Student: The target is a DUF393 domain-containing protein from a Flavobacteriaceae bacterium, and the binder is a 94-residue minibinder.
Target sequence: MNKVYYDDKCVVCHSGITYLKKKHPKSNIEFFEISRLDDPIPYSKAIIGEFETNKFKGFDTIIILLRKLGYKKLSVIIGIPVLKQFFSILYYIFAQLIRPLLPKREV
Starting binder sequence: HVEQAKKIIKELERKLIELLFIAFRFLIALVIGDKPGAKILYKQYKKQYKKFEKKFKEFVKVIKNIKDEKEYKKLKEEAEDFKDDLDFFEIFPL

Predicted starting complex, target first:
């Protein structure tokens, strides 16, 4: 059971997920557009991943998603503690502070 | 041979990190609306991607000369991993 919830009103997020879906059409990862959920609020602050029985958010979800899609070297590199902390902070700034101010896609 | 291939692995890892940071700088330029900066960074990204691709092709050539089946299999797995990363960074079509 591999589920990823993302903000499909965000052009950056939508484009990234769309790209990954095109590259991996036979993955067993389900991608959910939060605009189609009855209650999007719990998923609105960051990308959320449910992988097997574990729930992840933010950059942790991005690392695991890339690993499950087969990007072993990249996922190891961005998971190195110094780099992971650096990108986690930057993702938080993007997701919480910048993303709400960007023009939204029509869905 | 094997030692040459291992040195190339280190160069590939370094180029992968460099490409990651250029891609990140490009994303920042897009988010803040710096269109001239984004153009420059996109050109740098394409140049760095071609350097990574060239070094990857050199790696594949070197490992083909390896007769030790055990070492060849290990290095072939490394090549497949780098090929996947090369494909990941080809995400900016015009």
């Amino acid at each position: 059971m591999n589920k990823v919830y993302y903000d499909d009103k965000c052009v950056v997020c939508h484009s990234g997920i769309t790209y990954l879906k095109k590259k991996h059409p036979k993955s067993n990862i389900e991608f959910f557009e939060i605009s189609r959920l009855d209650d999007p609020i719990p998923y609105s602050k960051a990308i959320i991943g449910e992988f097997e029985t574990n729930k992840f958010k933010g950059f942790d979800t991005i690392i695991i998603l890339l690993r499950k899609l087969g990007y072993k070297k990249l996922s190891v590199i961005i998971g190195i503690p110094v780099l992971k902390q650096f990108f986690s902070i930057l993702y938080y700034i993007f997701a919480q502070l910048i993303r709400p101010l960007l023009p939204k896609r029509e869905v | 041979h094997v030692e040459q291939a291992k040195k190339i692995i280190k160069e590939l890892e370094r180029k992968l990190i460099e490409l990651l940071f250029i891609a990140f700088r490009f994303l920042i330029a897009l988010v803040i609306g710096d269109k001239p900066g984004a153009k420059i960074l996109y050109k740098q990204y394409k140049k760095q991607y071609k350097k990574f691709e060239k070094k990857f092709k050199e790696f594949v050539k070197v490992i083909k000369n390896i007769k030790d089946e055990k070492e060849y299999k290990k290095l072939k797995e490394e090549a497949e991993d780098f090929k996947d990363d090369l494909d990941f960074f080809e995400i900016f079509p015009l």

Tutor: Every structure and binding effect we discuss is computed, not measured, and any of them could be wrong.

Student: The starting design is the baseline, then. Consider I17L, in the binder's helix 1. Does it raise, lower, or preserve binding to the target?

Tutor: It lowers it, and by a lot, according to the prediction. In the baseline, the binder's Ile17 packs against the target's Ile77. With Leu17, the model no longer settles on a trustworthy placement for the binder. Both side chains are greasy and similar in size, so the contacts don't explain so large a drop; a difference in shape may matter. The baseline stays.

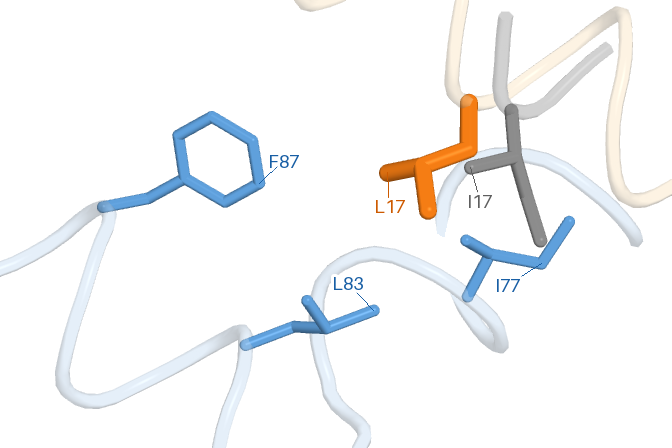
Close-up of I17L, with the old side chain in gray, the new one in orange and the target's Ile77, Leu83 and Phe87 in blue. Only one of the repeated predictions is pictured each time, with dashes for its possible hydrogen bonds; only those that persist from model to model count as bonds in the text.

Student: Next, two changes near the end of helix 3. Rate F89W/I91P as a modification to the binder's binding.

Tutor: Harmful, most likely, and severely so. Phe89 packs on the target's Leu74, and Ile91 on the target's Tyr19. Once both are replaced, neither contact can be modelled with confidence. Proline fits poorly inside a helix, which may be part of the trouble, but the two changes came together and can't be judged separately. The baseline is unchanged.

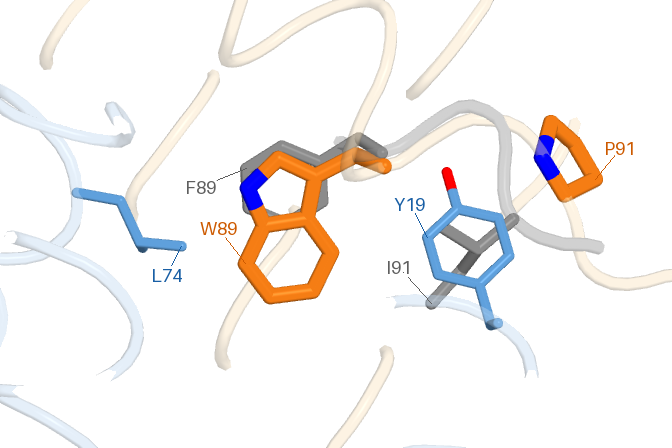
Close-up of F89W/I91P, with the target's Tyr19 and Leu74.

Student: Give me a call on V31M/F82L, one change in helix 1 and one in helix 3: keep, cut, or indifferent?

Tutor: Cut; binding is predicted to worsen. Yet the contacts look respectable. Val31 only grazes the target's Ile98 and Leu102, while Met31 packs on its Phe94. Leu82 still rests on the target's Lys73, as Phe82 did. Elsewhere, the binder's Asp85 gains a hydrogen bond to the backbone of the target's Lys72, and Leu16 lets go of Lys73. Nothing there accounts for the loss, so we keep the baseline and leave the cause open.

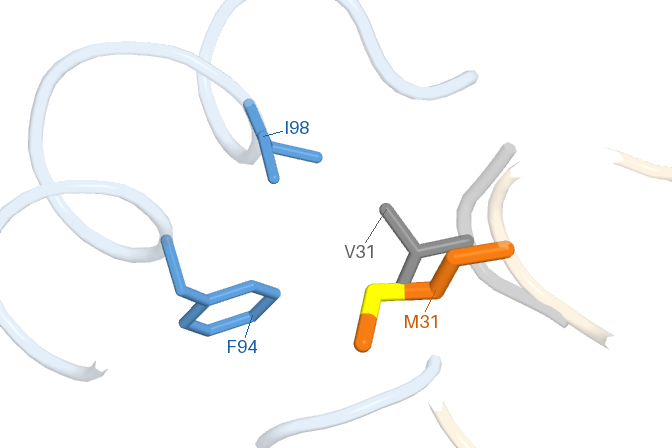
Close-up of V31M, with the target's Phe94 and Ile98.

Student: If D81N were made in helix 3, would you call the result a stronger or weaker binder?

Tutor: Weaker, by prediction. Asp81 lies against two target lysines, Lys72 and Lys73. Asparagine is almost the same size but carries no charge, so the likely cost is the loss of a negative group beside two positive ones. The variant's own pose is uncertain, so its new contacts can't be read. The baseline holds.

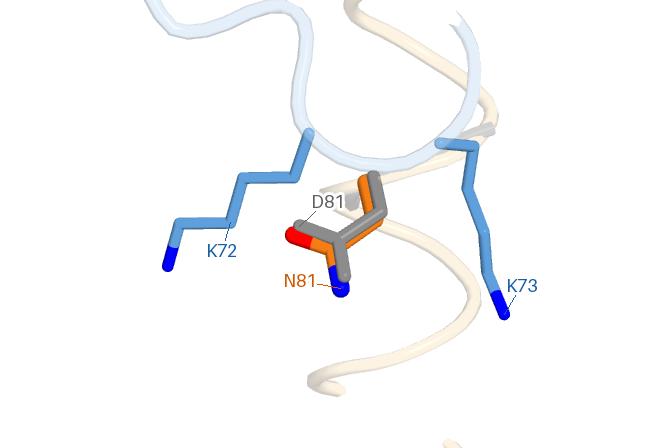
Close-up of D81N, with the target's Lys72 and Lys73.

Student: Back to helix 1. Does L20K leave binding unchanged?

Tutor: No, predicted binding goes down, and far down. Leu20 packs on the target's Ile78 and Phe87, both greasy. Lysine would bring a positive charge into that oily neighborhood, which probably explains why no reliable pose emerges. This candidate is dropped too.

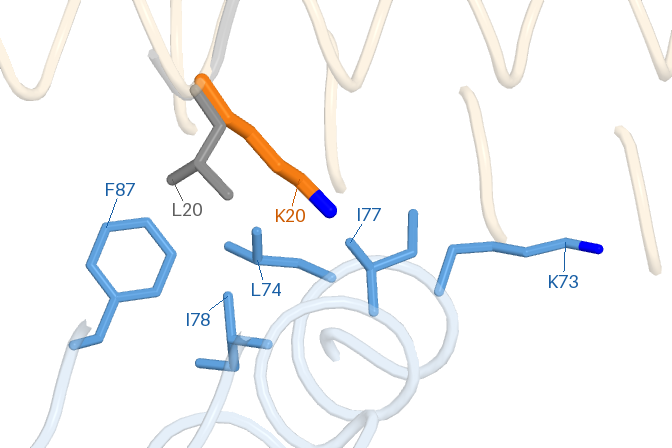
Close-up of L20K, laid onto the earlier design's pose, with the target's Lys73, Leu74, Ile77, Ile78 and Phe87.

Student: Is the D84N/I91L variant, with both changes in helix 3, a weaker or stronger partner for the target?

Tutor: Stronger, it appears from the prediction, so it becomes the new baseline. Asp84 merely brushes the target's Gly70 and Tyr71, whereas the side chain of Asn84 hydrogen-bonds to the backbone of Gly70. Leu91 gives up Ile91's packing on the target's Tyr19. Around them, Asp85 now hydrogen-bonds to the backbone of the target's Lys73, and the salt bridge to the target's Lys23 passes from Asp87 to Glu90. The Asn84 bond is a plausible source of the gain, but the pair can't be split.

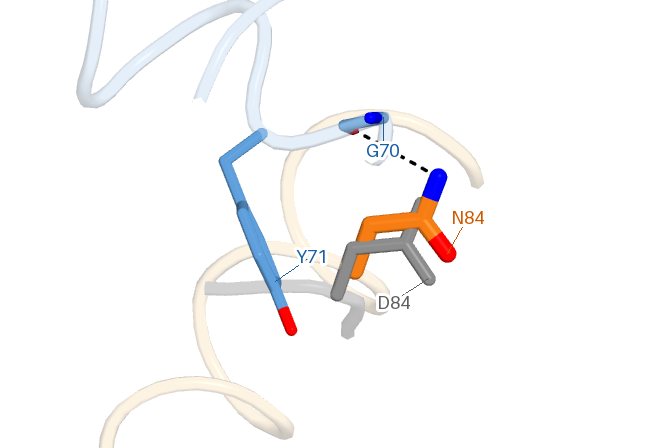
Close-up of D84N, with the target's Gly70 and Tyr71.

Student: On that new baseline, consider F24L in helix 1. Does it raise, lower, or preserve binding?

Tutor: It raises it, the model predicts, and F24L joins the baseline. Phe24 packs on the target's Phe87 and Leu90; Leu24 packs on Phe86 and Leu90. The spot stays greasy with a smaller side chain, which perhaps fits better between the target's bulky residues.

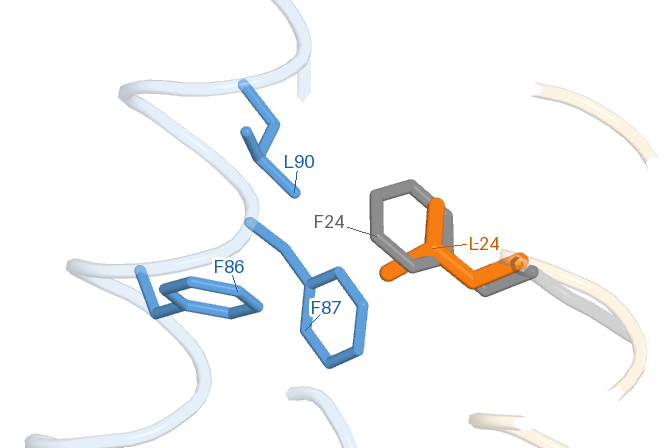
Close-up of F24L, with the target's Phe86, Phe87 and Leu90.

Student: Rate E78D, in helix 3, as a modification to the binder's binding.

Tutor: Neutral, most likely. Glu78 forms a salt bridge with the target's Lys73, and the shorter Asp78 keeps it while also packing on that lysine. In exchange, the binder's Glu13 loses its own salt bridge to Lys73. The negative charge at 78 survives, which fits a flat prediction. With no gain, the baseline stays as it is.

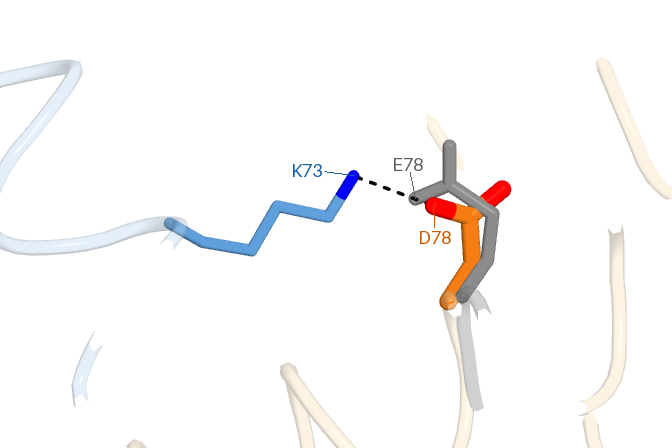
Close-up of E78D, with the target's Lys73.

Student: Give me a call on E13R in helix 1: keep, cut, or indifferent?

Tutor: Cut; binding is predicted to worsen greatly. Glu13 makes a salt bridge with the target's Lys73. Arg13 has the same sign of charge as that lysine, so attraction presumably turns into repulsion, and no lasting contact remains at this position. The baseline keeps Glu13.

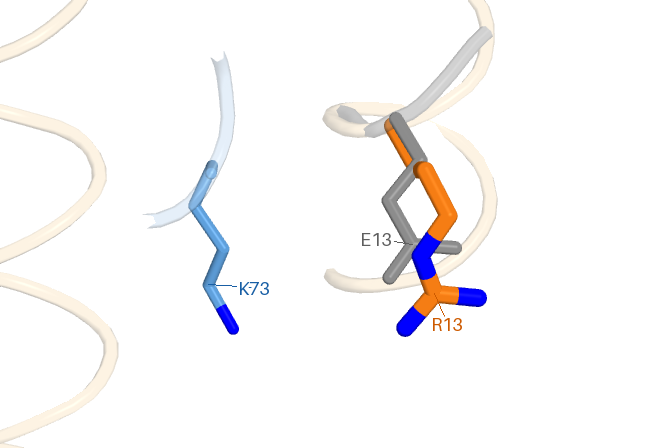
Close-up of E13R, with the target's Lys73.

Student: If E18R/I63V were made, one change in helix 1 and one in helix 2, would you call the result a stronger or weaker binder?

Tutor: Neither; it is predicted to be comparable to before. Neither position holds a steady contact with the target, before or after. That probably explains the flat result, even though E18R reverses a charge. The baseline doesn't move.

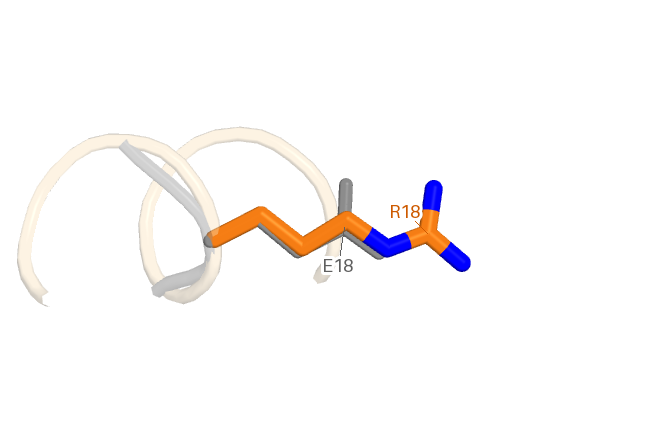
Close-up of E18R, where no target residue is close enough to be drawn.

Student: Does Y72K, in helix 3, leave binding unchanged?

Tutor: Yes, essentially unchanged, by prediction. Residue 72 has no steady hold on the target as either tyrosine or lysine. There are small shifts elsewhere: the binder's Asp85 starts packing on the target's Tyr71, while Phe21 loses the target's Leu83. A position facing away from the target can probably take many side chains. We continue from the same baseline.

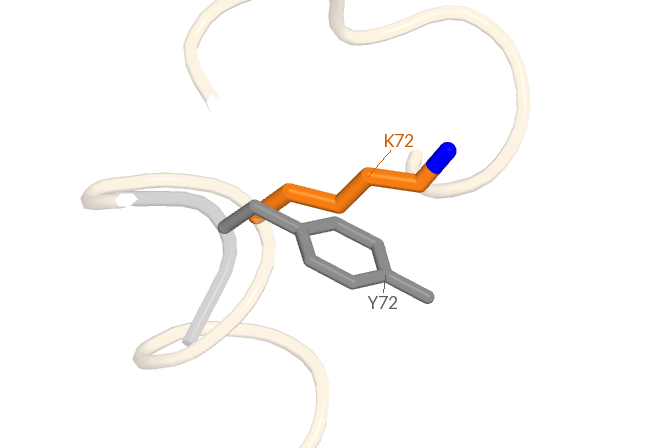
Close-up of Y72K, where no target residue is close enough to be drawn.

Student: Position 31 in helix 1 again, this time alone. Is the V31F variant a weaker or stronger partner for the target?

Tutor: Weaker, it appears from the prediction. Val31 just skims the target's Val12, Ile98 and Leu102, while Phe31 packs properly on Ile98 and Leu102. So the contacts improve on paper as the prediction falls, and they don't explain why. Perhaps the bulky ring costs something in fit. Val31 stays in the baseline.

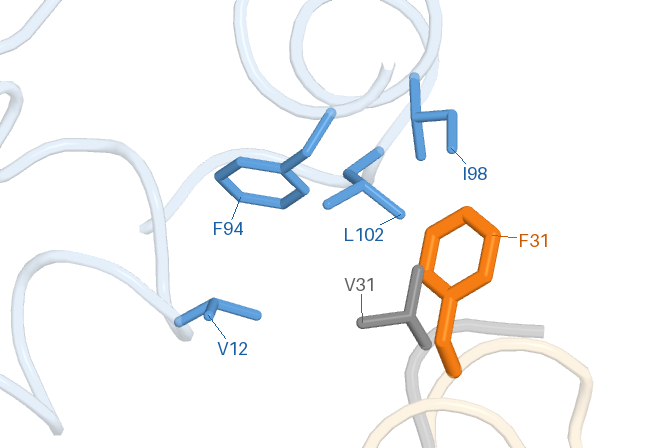
Close-up of V31F, with the target's Val12, Phe94, Ile98 and Leu102.

Student: Now three changes in helix 3. Consider E78N/F88P/E90R. Does it raise, lower, or preserve binding?

Tutor: It lowers it drastically, the model predicts. Glu78 has its salt bridge to the target's Lys73. Phe88 packs on the target's Leu20, Tyr71 and Leu74, and its backbone hydrogen-bonds to Tyr19. Glu90 only skirts Tyr19 and Lys23. The candidate removes two negative charges near target lysines and puts a proline in a helix; any of these could hurt, and the trio can't be untangled. The baseline stands.

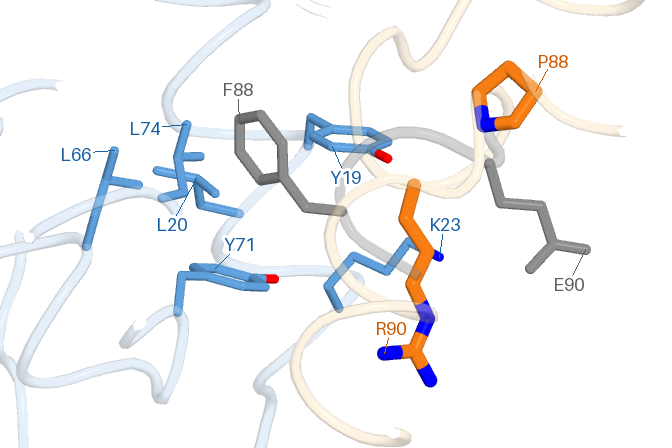
Close-up of F88P/E90R, laid onto the earlier design's pose, with the target's Tyr19, Leu20, Lys23, Leu66, Tyr71 and Leu74.

Student: Then let's isolate position 88. Rate F88D as a modification to the binder's binding.

Tutor: Harmful, most likely, and again by a wide margin. This change stands alone, so the predicted loss belongs to residue 88. Phe88 sits among the target's Leu20, Tyr71 and Leu74; a small charged aspartate probably suits those mostly greasy neighbors badly. The baseline keeps Phe88.

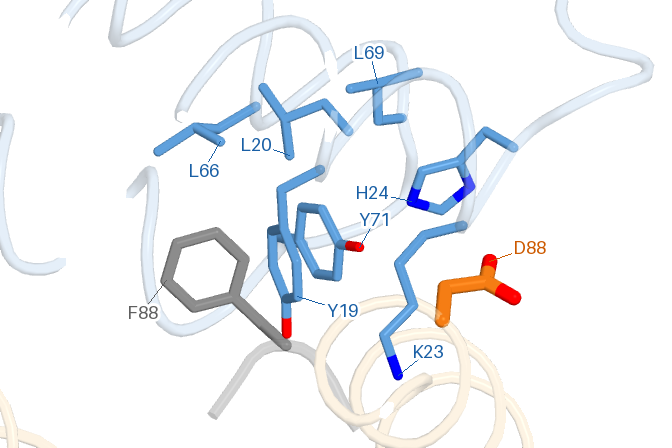
Close-up of F88D, laid onto the earlier design's pose, with the target's Tyr19, Leu20, Lys23, His24, Leu66, Leu69 and Tyr71.

Student: Give me a call on I17S/L24P/D85L, two changes in helix 1 and one in helix 3: keep, cut, or indifferent?

Tutor: Cut; predicted binding worsens sharply. Ile17 packs on the target's Ile77, and Leu24 on its Phe86 and Leu90. Asp85 uses its side chain to hydrogen-bond to the backbone of the target's Lys73 and Leu74. The candidate takes away greasy surface, adds a helix-unfriendly proline and removes a polar anchor, so the damage likely has several sources, with no way to share it out. The baseline is untouched.

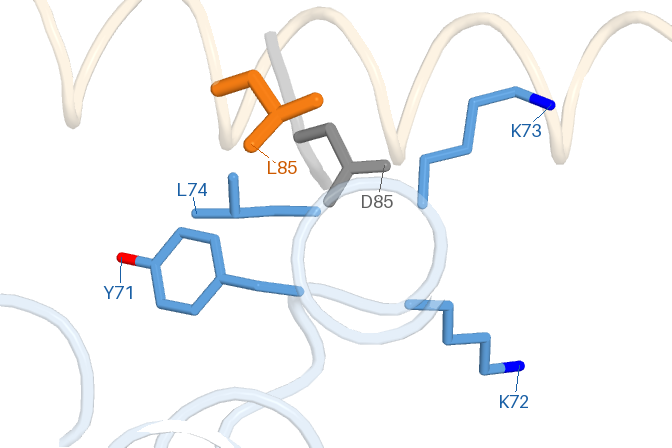
Close-up of D85L, with the target's Tyr71, Lys72, Lys73 and Leu74.

Student: If D85P were made on its own, would you call the result a stronger or weaker binder?

Tutor: Much weaker, by prediction. Here position 85 is tested by itself. Proline can't replace the hydrogen bonds that Asp85's side chain makes to the backbone of the target's Lys73 and Leu74, and it may also disturb helix 3. Either effect could be behind the loss. Asp85 remains in the baseline.

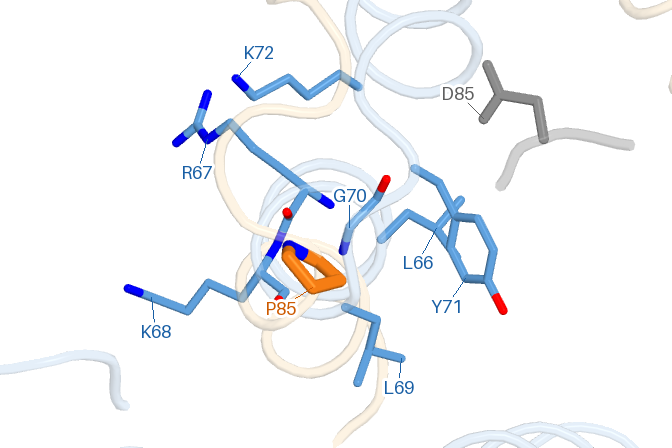
Close-up of D85P, laid onto the earlier design's pose, with the target's Leu66, Arg67, Lys68, Leu69, Gly70, Tyr71 and Lys72.

Student: Does V31F/Y42H, which adds a helix 2 change to one we've seen, leave binding unchanged?

Tutor: No, predicted binding goes down. Phe31 again packs on the target's Ile98 and Leu102, where Val31 only grazes. Residue 42 has no steady target contact as tyrosine or histidine. The result matches V31F alone, so that change may well be responsible, though Y42H hasn't been tested by itself. The baseline stays.

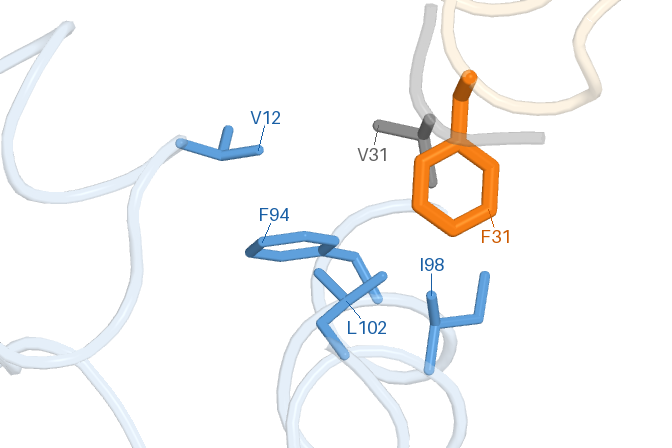
Close-up of V31F, with the target's Val12, Phe94, Ile98 and Leu102.

Student: Is the L20V/Y49F/F88M variant, with one change in each helix, a weaker or stronger partner for the target?

Tutor: Stronger, it appears from the prediction, and it becomes the baseline. Leu20 packs on the target's Leu74 and Phe87; Val20 packs on Ile77 and Phe87. Met88 keeps Phe88's packing on Tyr71 but loses Leu20, Leu74 and the backbone hydrogen bond to Tyr19. Residue 49 stays clear of the target. Elsewhere, Ile28 gains the target's Leu90, while Phe21 loses Phe86 and Phe87. This mixed ledger doesn't explain the gain, and no single change can claim it. Still, positions 20 and 88 both remain greasy.

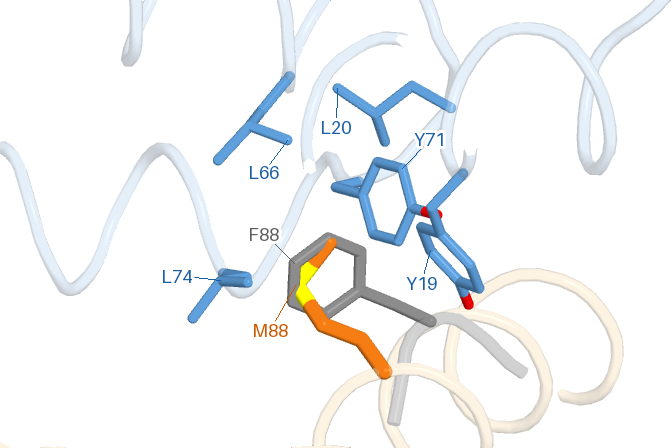
Close-up of F88M, with the target's Tyr19, Leu20, Leu66, Tyr71 and Leu74.

Student: On this baseline, consider N84V in helix 3. Does it raise, lower, or preserve binding?

Tutor: It lowers it, the model predicts, and heavily. Asn84 now packs on the target's Tyr71. Valine is greasy and can't form side-chain hydrogen bonds, so the spot probably favors a polar group. The variant has no dependable pose, and the baseline keeps Asn84.

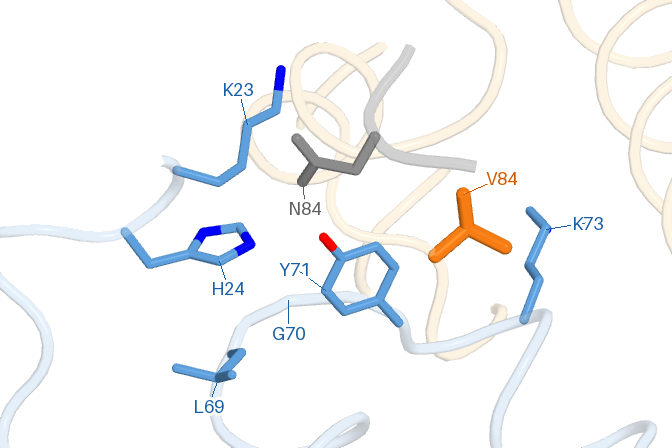
Close-up of N84V, laid onto the earlier design's pose, with the target's Lys23, His24, Leu69, Gly70, Tyr71 and Lys73.

Student: So which design is the best overall?

Tutor: The baseline as it now stands, carrying D84N/I91L, F24L and L20V/Y49F/F88M. It is predicted to bind far better than the starting design.
Final binder sequence: HVEQAKKIIKELERKLIELVFIALRFLIALVIGDKPGAKILYKQYKKQFKKFEKKFKEFVKVIKNIKDEKEYKKLKEEAEDFKNDLDMFELFPL

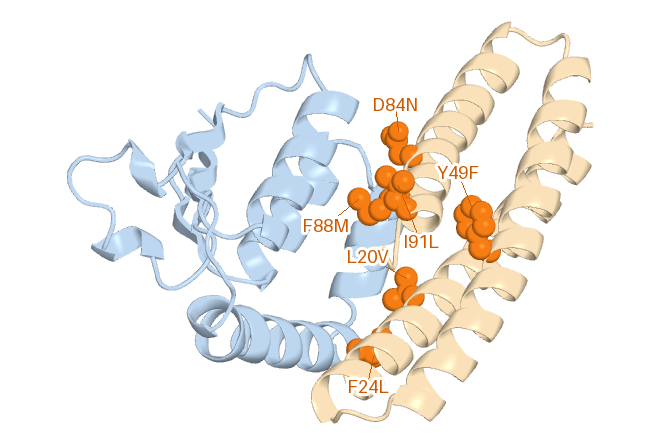
The whole final complex, with the target in pale blue, the binder in pale orange and the side chains that differ from the start as orange spheres.

Student: What does this target want from a binder?

Tutor: The predictions favor two helices working together. Helix 1 supplies a greasy stripe: Ile17, Val20, Leu24 and Ile28 against the target's Ile77, Phe86, Phe87 and Leu90. Keep isoleucine at 17, since even leucine fares badly there. Leucine beats phenylalanine at 24. Position 20 rejects lysine, while valine is accepted as part of a winning trio. At 31, valine is the safer choice: phenylalanine does worse, and methionine lost in a pair.

Negative charge belongs around the target's Lys73. Keep Glu13, keep Asp81, and use either glutamate or aspartate at 78. Avoid arginine at 13 in particular.

On helix 3, Asp85 is a polar anchor to the target's backbone, and proline there is very costly. Position 84 suits asparagine: valine fails, though asparagine's edge over aspartate was seen only alongside I91L. Position 88 wants a large greasy side chain, phenylalanine or methionine, not aspartate. Asp87, which forms a salt bridge with the target's Lys23 in the final design, was never varied, so its value is unproven.

Positions that don't touch the target, such as 18, 63 and 72, look tolerant and offer little to gain. And more contact isn't always better: Phe31 touches more of the target than Val31 does, and is still predicted to bind worse.